Minibinder design against a bacterial CGGC domain-containing protein

The target was a bacterial CGGC domain-containing protein, and the sequence used may be just one domain of it. Its site combined a short strand, neighbouring loops and flanking helices. Every structure and binding effect described here is a computational prediction, not a measurement.

Target sequence: MIKKKYIIVIQCHIVKEYCSGFLCEHTFNKRVDCFSCYDSNNNLRFLSITCGGCCGRSTLRKLQDFISQAEAREKIIKNEIVVHLSSCVSFESFHGPECPHKEYISKIITEKAGLDLVYGSRLSPITEARRKKNIYKTR

Starting binder, 66 residues: QSHFEFIKEFLISYIKAIKKYRNTPGKSKEARVYFLSALVKVRYFKRHYPEYLEEFERLERLILNQ

Structure prediction before any mutation:
């Protein structure tokens, strides 16, 4: 069981041109897919941010700002925060190749910001994308 | 290939990543990322594919023994 007070979902800014992010929040609110390990009975909060482009410096500044304000205003510490890198960033089966900056963004999160990181949000597209690939051979 | 075979291959790729990064100096945080990511997913798949419970329990034990 993971005792967290805050989940931060990082979404790809390119994908957000056509994706509202609703399904990431929906799966969190339902505690399904990669969020199924979180207890729905506590005051676990959700915050989504974009990676801020192809460099990740924006990601670091956003995470550092969050950490500073969460500690100052609510006494939330780093061990109570977990970052999910959304499925559209994390897995090649969603959009072809995974994000080319995935490893760099991962280092920003774990090494520079010092936060736990989980790859994924929604999981059903992984199984749907594979089934469609086998039927249509389009990927 | 069935949905199970695809999910199994996906989880095995994460197990291989855990082993790779544990054996690479300075990469322990990467190993932890793949460990947490694999664990969350295998526990979800155990609950939602009960017909493959024994296989996912075997995969979970393999993840936990890394």
């Amino acid at each position: 069981m993971i005792k967290k007070k805050y989940i931060i979902v990082i979404q790809c800014h390119i994908v957000k041109e056509y994706c509202s992010g609703f399904l990431c929040e929906h799966t969190f609110n339902k505690r399904v897919d990669c969020f199924s390990c979180y207890d729905s009975n506590n005051n676990l909060r959700f915050l989504s941010i974009t990676c801020g482009g192809c460099c990740g410096r924006s990601t670091l500044r956003k995470l550092q700002d969050f950490i500073s304000q969460a500690e100052a205003r609510e006494k939330i510490i780093k061990n109570e925060i977990v970052v999910h890198l959304s499925s559209c960033v994390s897995f090649e089966s969603f959009h072809g190749p995974e994000c080319p900056h995935k490893e760099y963004i991962s280092k920003i999160i774990t090494e520079k910001a010092g936060l736990d990181l989980v790859y994924g949000s929604r999981l059903s597209p992984i199984t749907e994308a594979r089934r469609k690939k086998n039927i249509y051979k389009t990927r | 290939q069935s949905h199970f075979e695809f999910i199994k291959e996906f989880l095995i790729s994460y197990i291989k990543a855990i082993k790779k990064y544990r054996n690479t100096p300075g990469k322990s945080k990467e190993a932890r990322v793949y460990f947490l990511s694999a664990l969350v997913k295998v526990r979800y798949f155990k609950r939602h594919y009960p017909e493959y419970l024994e296989e996912f329990e075997r995969l979970e034990r393999l993840i936990l023994n890394q």

Initially, the binder's second helix lay along the target strand from L117 to Y119 and reached the target loop around D33 to C37, while its first helix touched target F91, I126, T127 and R130. Each candidate was made from, and compared with, the best design so far, called the parent. Edits always refer to the binder.

The first candidate was H3M+F6M+R47K. In the binder, H3 had grazed target T127 and R131, F6 had packed against target I126 and R130, and R47 had hydrogen-bonded to the backbone of target S36. In predicted binding, the candidate was inferior to the parent. M3 settled against target I126 and K47 kept the hydrogen bond, but M6 only brushed target A129. Lost packing at position 6 may have mattered in this pose, though the edits were not separated.

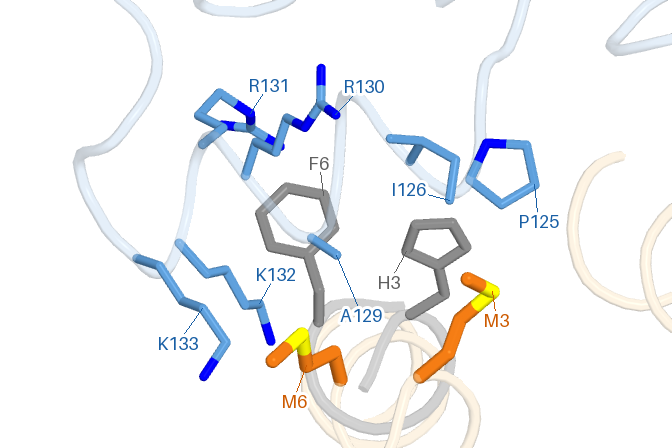
F6M and H3M near target I126, A129 and R130, with old side chains gray, new ones orange and target residues blue. Throughout, dashed lines are the polar contacts of just the one model drawn; a bond that most other predictions lack is treated as absent in the text.

F10L+Y14V+V40I changed F10, which rested on target F91, Y14, which skimmed target F91 and Y119, and V40, which sat against target C34 and C37. The substitutions sharply reduced predicted affinity. No reliable pose emerged, leaving no new contacts to inspect. Isoleucine may have been too large beside the cysteines, but removing two aromatic rings could also have contributed.

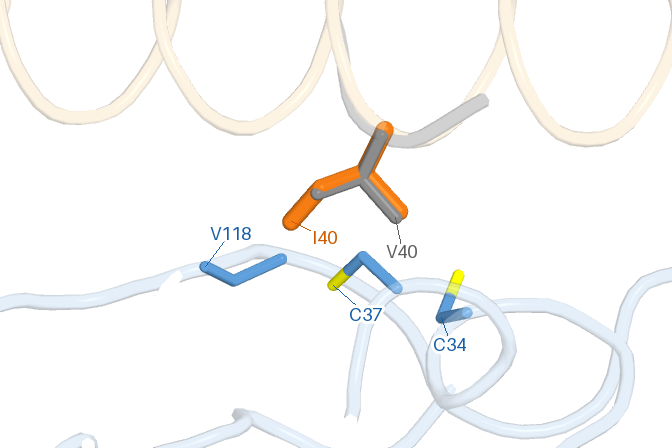
V40I overlaid on the parent's pose, with target C34, C37 and V118.

F6M+F10Y+E30K altered the binder rings lying on target I126, R130 and F91, along with E30, which lightly touched target K107. Compared with the parent, it was predicted to reduce affinity. Its placement was uncertain. A lysine near target K107 could have been repelled, although neither ring change could be excluded.

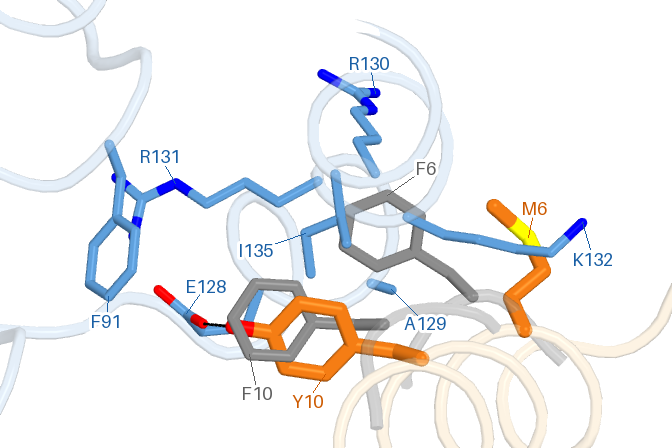
F6M and F10Y with target F91, A129, R130 and K132.

In F6W+V33M+Y44H, F6 was replaced together with V33, which packed against target L117 and Y119, and Y44, which lay on target D33 and L123 and hydrogen-bonded to the former. The bottom line was much poorer predicted binding. The complex could not be modelled with confidence. Tryptophan and methionine both added bulk at occupied positions, so crowding was a possible cause.

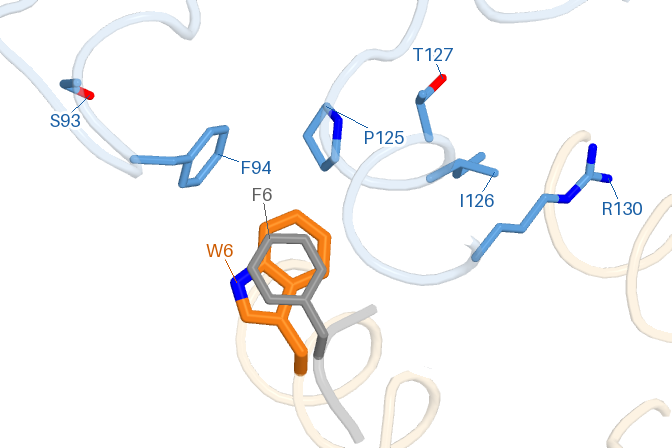
F6W with target P125, I126, T127 and R130.

V33G+K41Y+H48Y removed the valine over the target strand and changed H48, which had no stable contact. It also replaced K41, which stretched across target C34, F91 and L123 and hydrogen-bonded to the backbone of target Y119. The variant's modelled engagement with the target faded severely. No dependable pose was found. Glycine offers no side-chain packing and tends to loosen helices, while tyrosine lacks lysine's flexibility and charge.

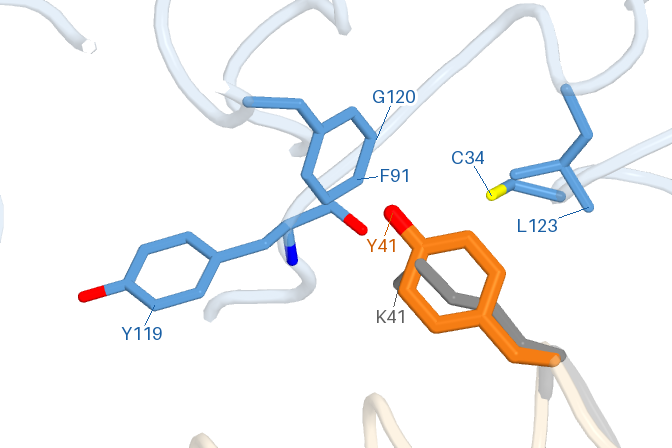
K41Y overlaid on the parent's pose, with target C34, F91, Y119 and L123.

K29N+Y44H+Y49F involved binder K29, against target T110 and E111, Y44, on target D33 and L123, and Y49, just reaching target T127. The predicted verdict was roughly neutral for binding. In a shifted pose, N29 retained target T110, while F49 and binder H3 met target R130. H44 kept the packing and hydrogen-bonded to the backbone of target D33, suggesting that histidine alone had not caused the earlier drop.

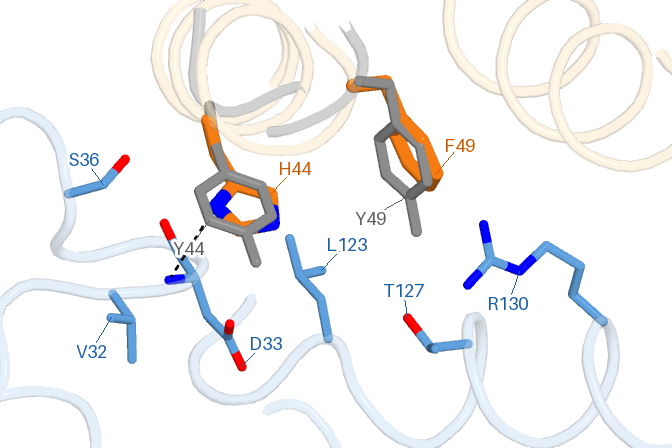
Y44H and Y49F with target D33, L123, T127 and R130.

S28D+K29P+R32Y changed the start of the second helix, where S28 had no lasting contact, K29 touched target T110 and E111, and R32 formed a salt bridge with target D116. The binder was predicted to be inferior to the parent. Its pose was unresolved. Tyrosine could not supply the salt bridge, and the new aspartate added negative charge toward an acidic patch, either of which might have hurt.

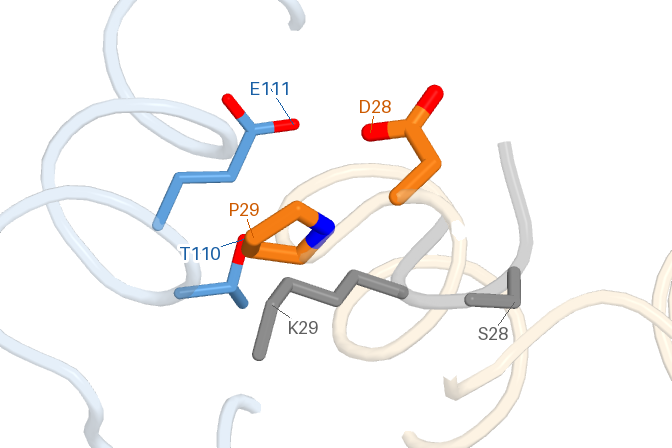
K29P and S28D overlaid on the parent's pose, with target T110 and E111.

F6Y+F10M+Y44F revisited the first-helix contacts with target I126, R130 and F91, and removed the hydroxyl from Y44, the hydrogen-bond partner of target D33. These substitutions were about neutral for predicted affinity. The pose moved, with Y6 meeting target A129 and K132, M10 grazing target E128, and F44 covering target D33, L123 and P125. Binder K41 exchanged target C34 and its Y119 hydrogen bond for a salt bridge to target E128, while binder L36 gained target V118 and binder F45 gained target E128. Gains and losses apparently balanced, and the hydroxyl seemed dispensable.

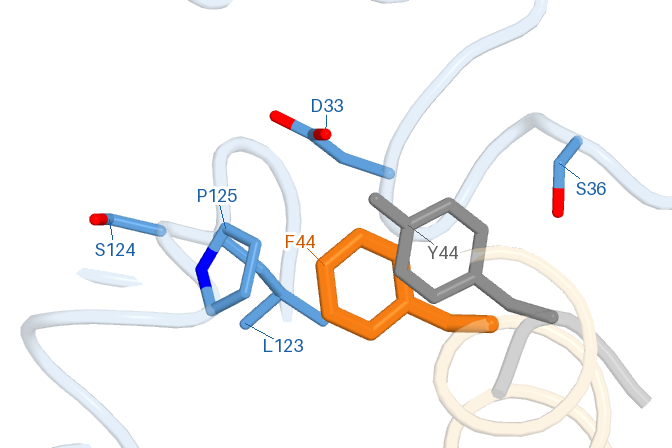
Y44F with target D33, L123 and P125.

Q1E+E30S+L36F changed Q1, which had no consistent partner, E30, at the edge of target K107, and L36, which packed against target D116. It was predicted to reduce affinity greatly relative to the parent. No credible pose resulted. A rigid ring at position 36 may have fitted poorly against the strand, though it was not tested alone.

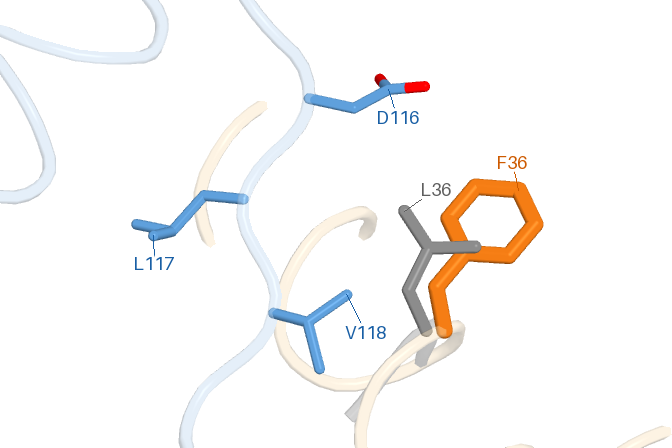
L36F overlaid on the parent's pose, with target D116, L117 and V118.

F6R+K27Q+L36H replaced F6 on target I126 and R130, K27 near the similarly charged target K107, and L36 on target D116. The predicted result was far poorer binding. The binder could not be placed reliably. Any relief of repulsion at position 27 was presumably outweighed by arginine approaching a basic target helix, by another ring at position 36, or both.

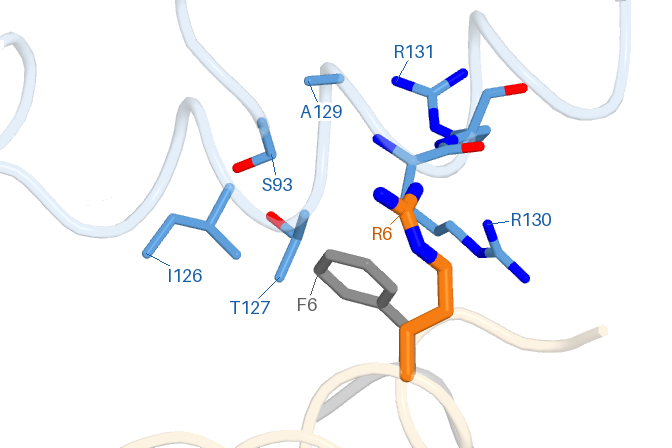
F6R overlaid on the parent's pose, with target I126, R130 and R131.

K41R+Y44F+R47K changed three binder residues that made hydrogen bonds, to the target Y119 backbone, target D33 and the target S36 backbone, respectively. Modelled engagement intensified, and this candidate became the parent. The pose shifted. R41 packed against target F91 and L123, close to the positive R131, F44 stayed on target D33 and L123, and K47 only grazed target R31 and S36. With those hydrogen bonds gone, the contacts did not explain the gain. The other two edits had appeared before without improvement, which pointed toward arginine but did not isolate it.

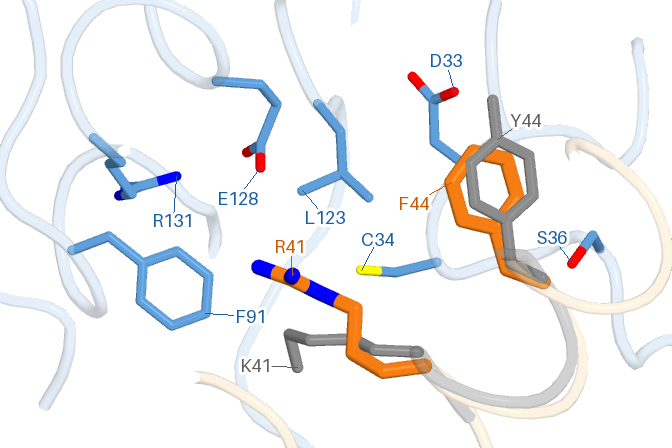
K41R and Y44F with target D33, F91, L123 and R131.

K27V+R41E+F44L replaced K27 near target K107, R41 on target F91 and L123, and F44 on target D33 and L123. The computed verdict was strongly destabilizing for binding. No trustworthy pose remained. Glutamate might have seemed suited to nearby target R131, but it is shorter than arginine and could have been repelled by target E128. Leucine also gave up the flat ring at position 44.

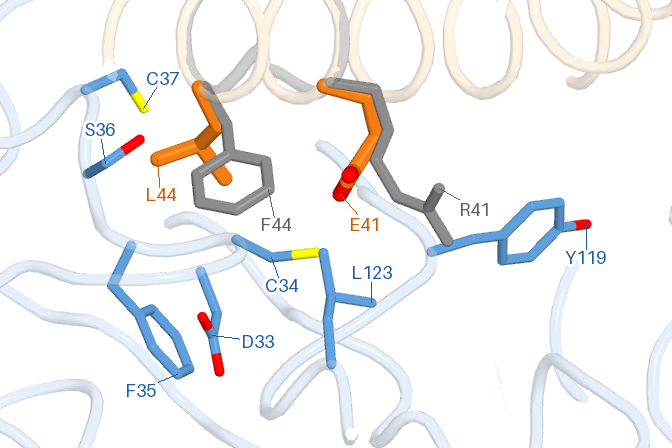
R41E and F44L overlaid on the parent's pose, with target D33, C34, Y119 and L123.

E30K+V40T+R41D changed E30, now near the like-charged target E111, V40, on target C34 and V118, and R41 on target F91 and L123. In predicted binding, it fell far below the parent. The pose was again indeterminate. A second acidic replacement suggested that position 41 disfavored negative charge, although threonine also put a polar group into a nonpolar contact.

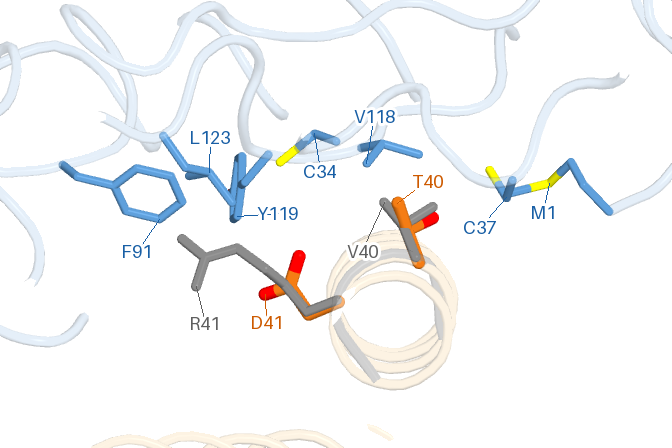
R41D and V40T overlaid on the parent's pose, with target C34, F91, V118 and L123.

V33T+V40A+R43I edited V33 on target L117 and Y119, V40 on target C34 and V118, and R43, which had no persistent contact. The substitutions enhanced predicted affinity and were carried forward. As the pose adjusted, T33 preserved valine's contacts, A40 lightly touched target C34, C37 and V118, and I43 packed against target S36 and C37. Binder K29 lost target E111. Alanine may have made room for the helix to settle while isoleucine added nonpolar contact, but their shares were unknown.

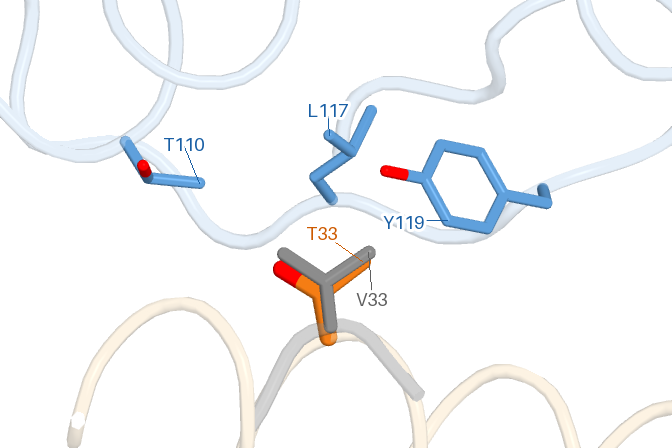
V33T with target T110, L117 and Y119.

F6M+F10L+S13A returned to the first helix, where F6 now lay on target R131, K132 and I135, F10 scarcely reached target F91, and S13 had no regular partner. It was predicted to enhance affinity and became the parent. In another shifted pose, M6 packed against target A129 and R130, L10 against target E128 and K132, and A13 against target I135 and Y136. Binder H3 gained target I126, A40 settled on target C34, and R41 hydrogen-bonded to the target Y119 backbone, though binder S37 lost its packing there. Less bulky nonpolar side chains perhaps let the helices fit together better. F6M and F10L had both appeared in losing candidates, so their value seemed to depend on context.

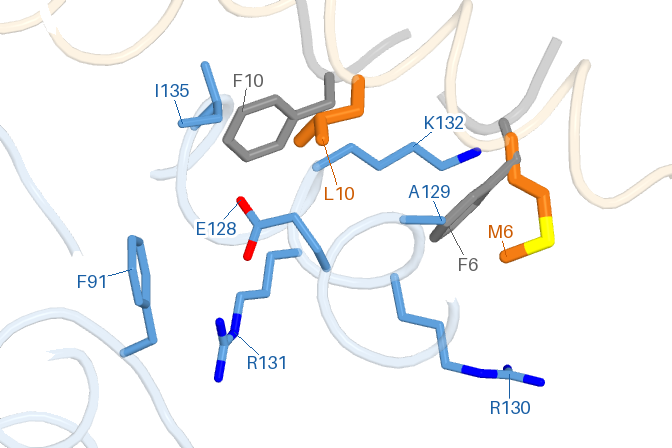
F6M and F10L with target E128, A129, R130 and K132.

A13M+Y34L+F44W replaced A13 on target I135 and Y136, Y34 on target Y119, and F44 on target D33, L123 and P125. Predicted binding came out much poorer. M13 held no stable contact, L34 only skimmed target Y119, and W44 lay on target V32, D33 and S36, leaving L123 and P125. Binder K29 regained target E111 and binder E30 no longer sat close to it, but binder M6 lost target R130 and F45 lost target E128. Packing lost at several places probably explained the drop.

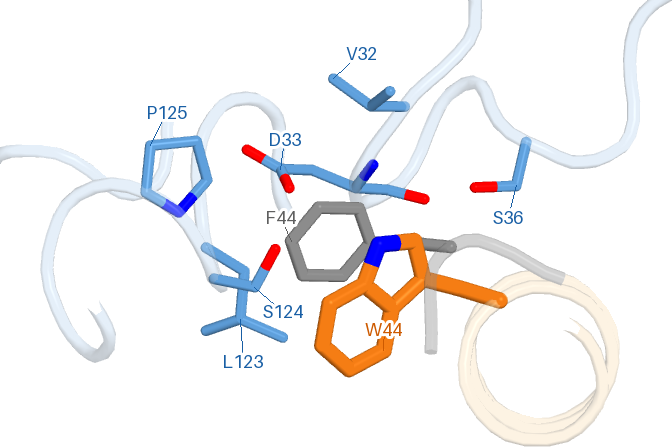
F44W with target V32, D33, S36, L123 and P125.

E30I+Y34I+R41K changed E30 near target E111, Y34 on target Y119, and R41, which packed against target L123, hydrogen-bonded to the target Y119 backbone and formed a salt bridge with target E128. Modelled engagement weakened greatly. No convincing pose was obtained. Lysine had served at position 41 earlier, so suspicion fell partly on losing the Y34 ring again, though arginine may have suited this pose better.

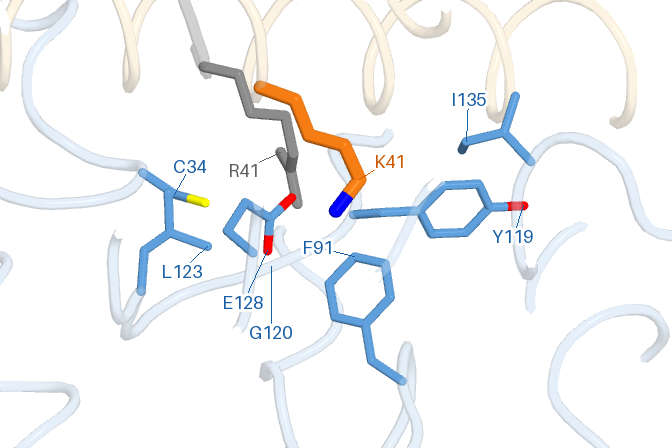
R41K overlaid on the parent's pose, with target Y119, L123 and E128.

The best design overall was the F6M+F10L+S13A candidate, which also carried K41R+Y44F+R47K and V33T+V40A+R43I. It was predicted to bind far better than the start, with a confidently modelled interface.

Final binder: QSHFEMIKELLIAYIKAIKKYRNTPGKSKEARTYFLSALARVIFFKKHYPEYLEEFERLERLILNQ

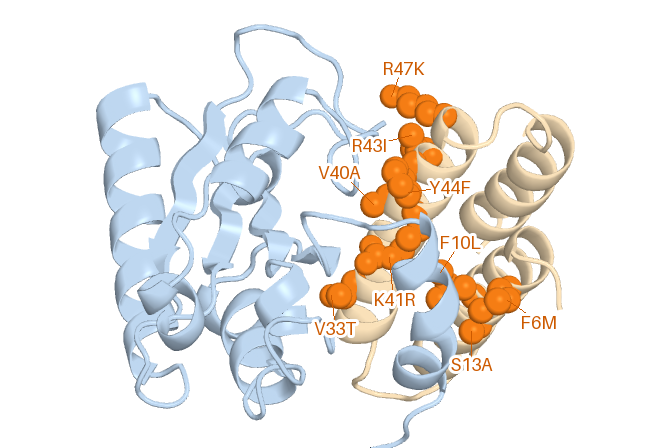
The whole final complex, with the target pale blue, the binder pale orange and side chains that differ from the start shown as orange spheres.

The predictions favored a second helix fitted closely along the target strand. On the binder, that meant R32 pairing with target D116, a compact threonine or valine at 33, tyrosine at 34 against target Y119, leucine at 36, and S37 hydrogen-bonding to the target Y119 backbone. Position 41 suited a long, positive side chain, with arginine linking that backbone to target E128. Alanine at 40 and isoleucine at 43 suited the target's C34 to C37 loop, and a single aromatic ring at 44, phenylalanine in the best design, covered target D33 and L123. With that arrangement in place, M6, L10 and A13 on the first helix were favored against the target helix from E128 to Y136.

The predictions disfavored candidates with acids or tyrosine at binder position 41, rings at 36, added bulk at 33 or 40, aliphatic replacements at 34, leucine or tryptophan at 44, and arginine or tryptophan at 6. Candidates removing the like charges at binder 27 and 30 also lost. Because every edit came in a group, these preferences remained inferences, and an edit from a losing candidate could deserve another try once the pose had changed.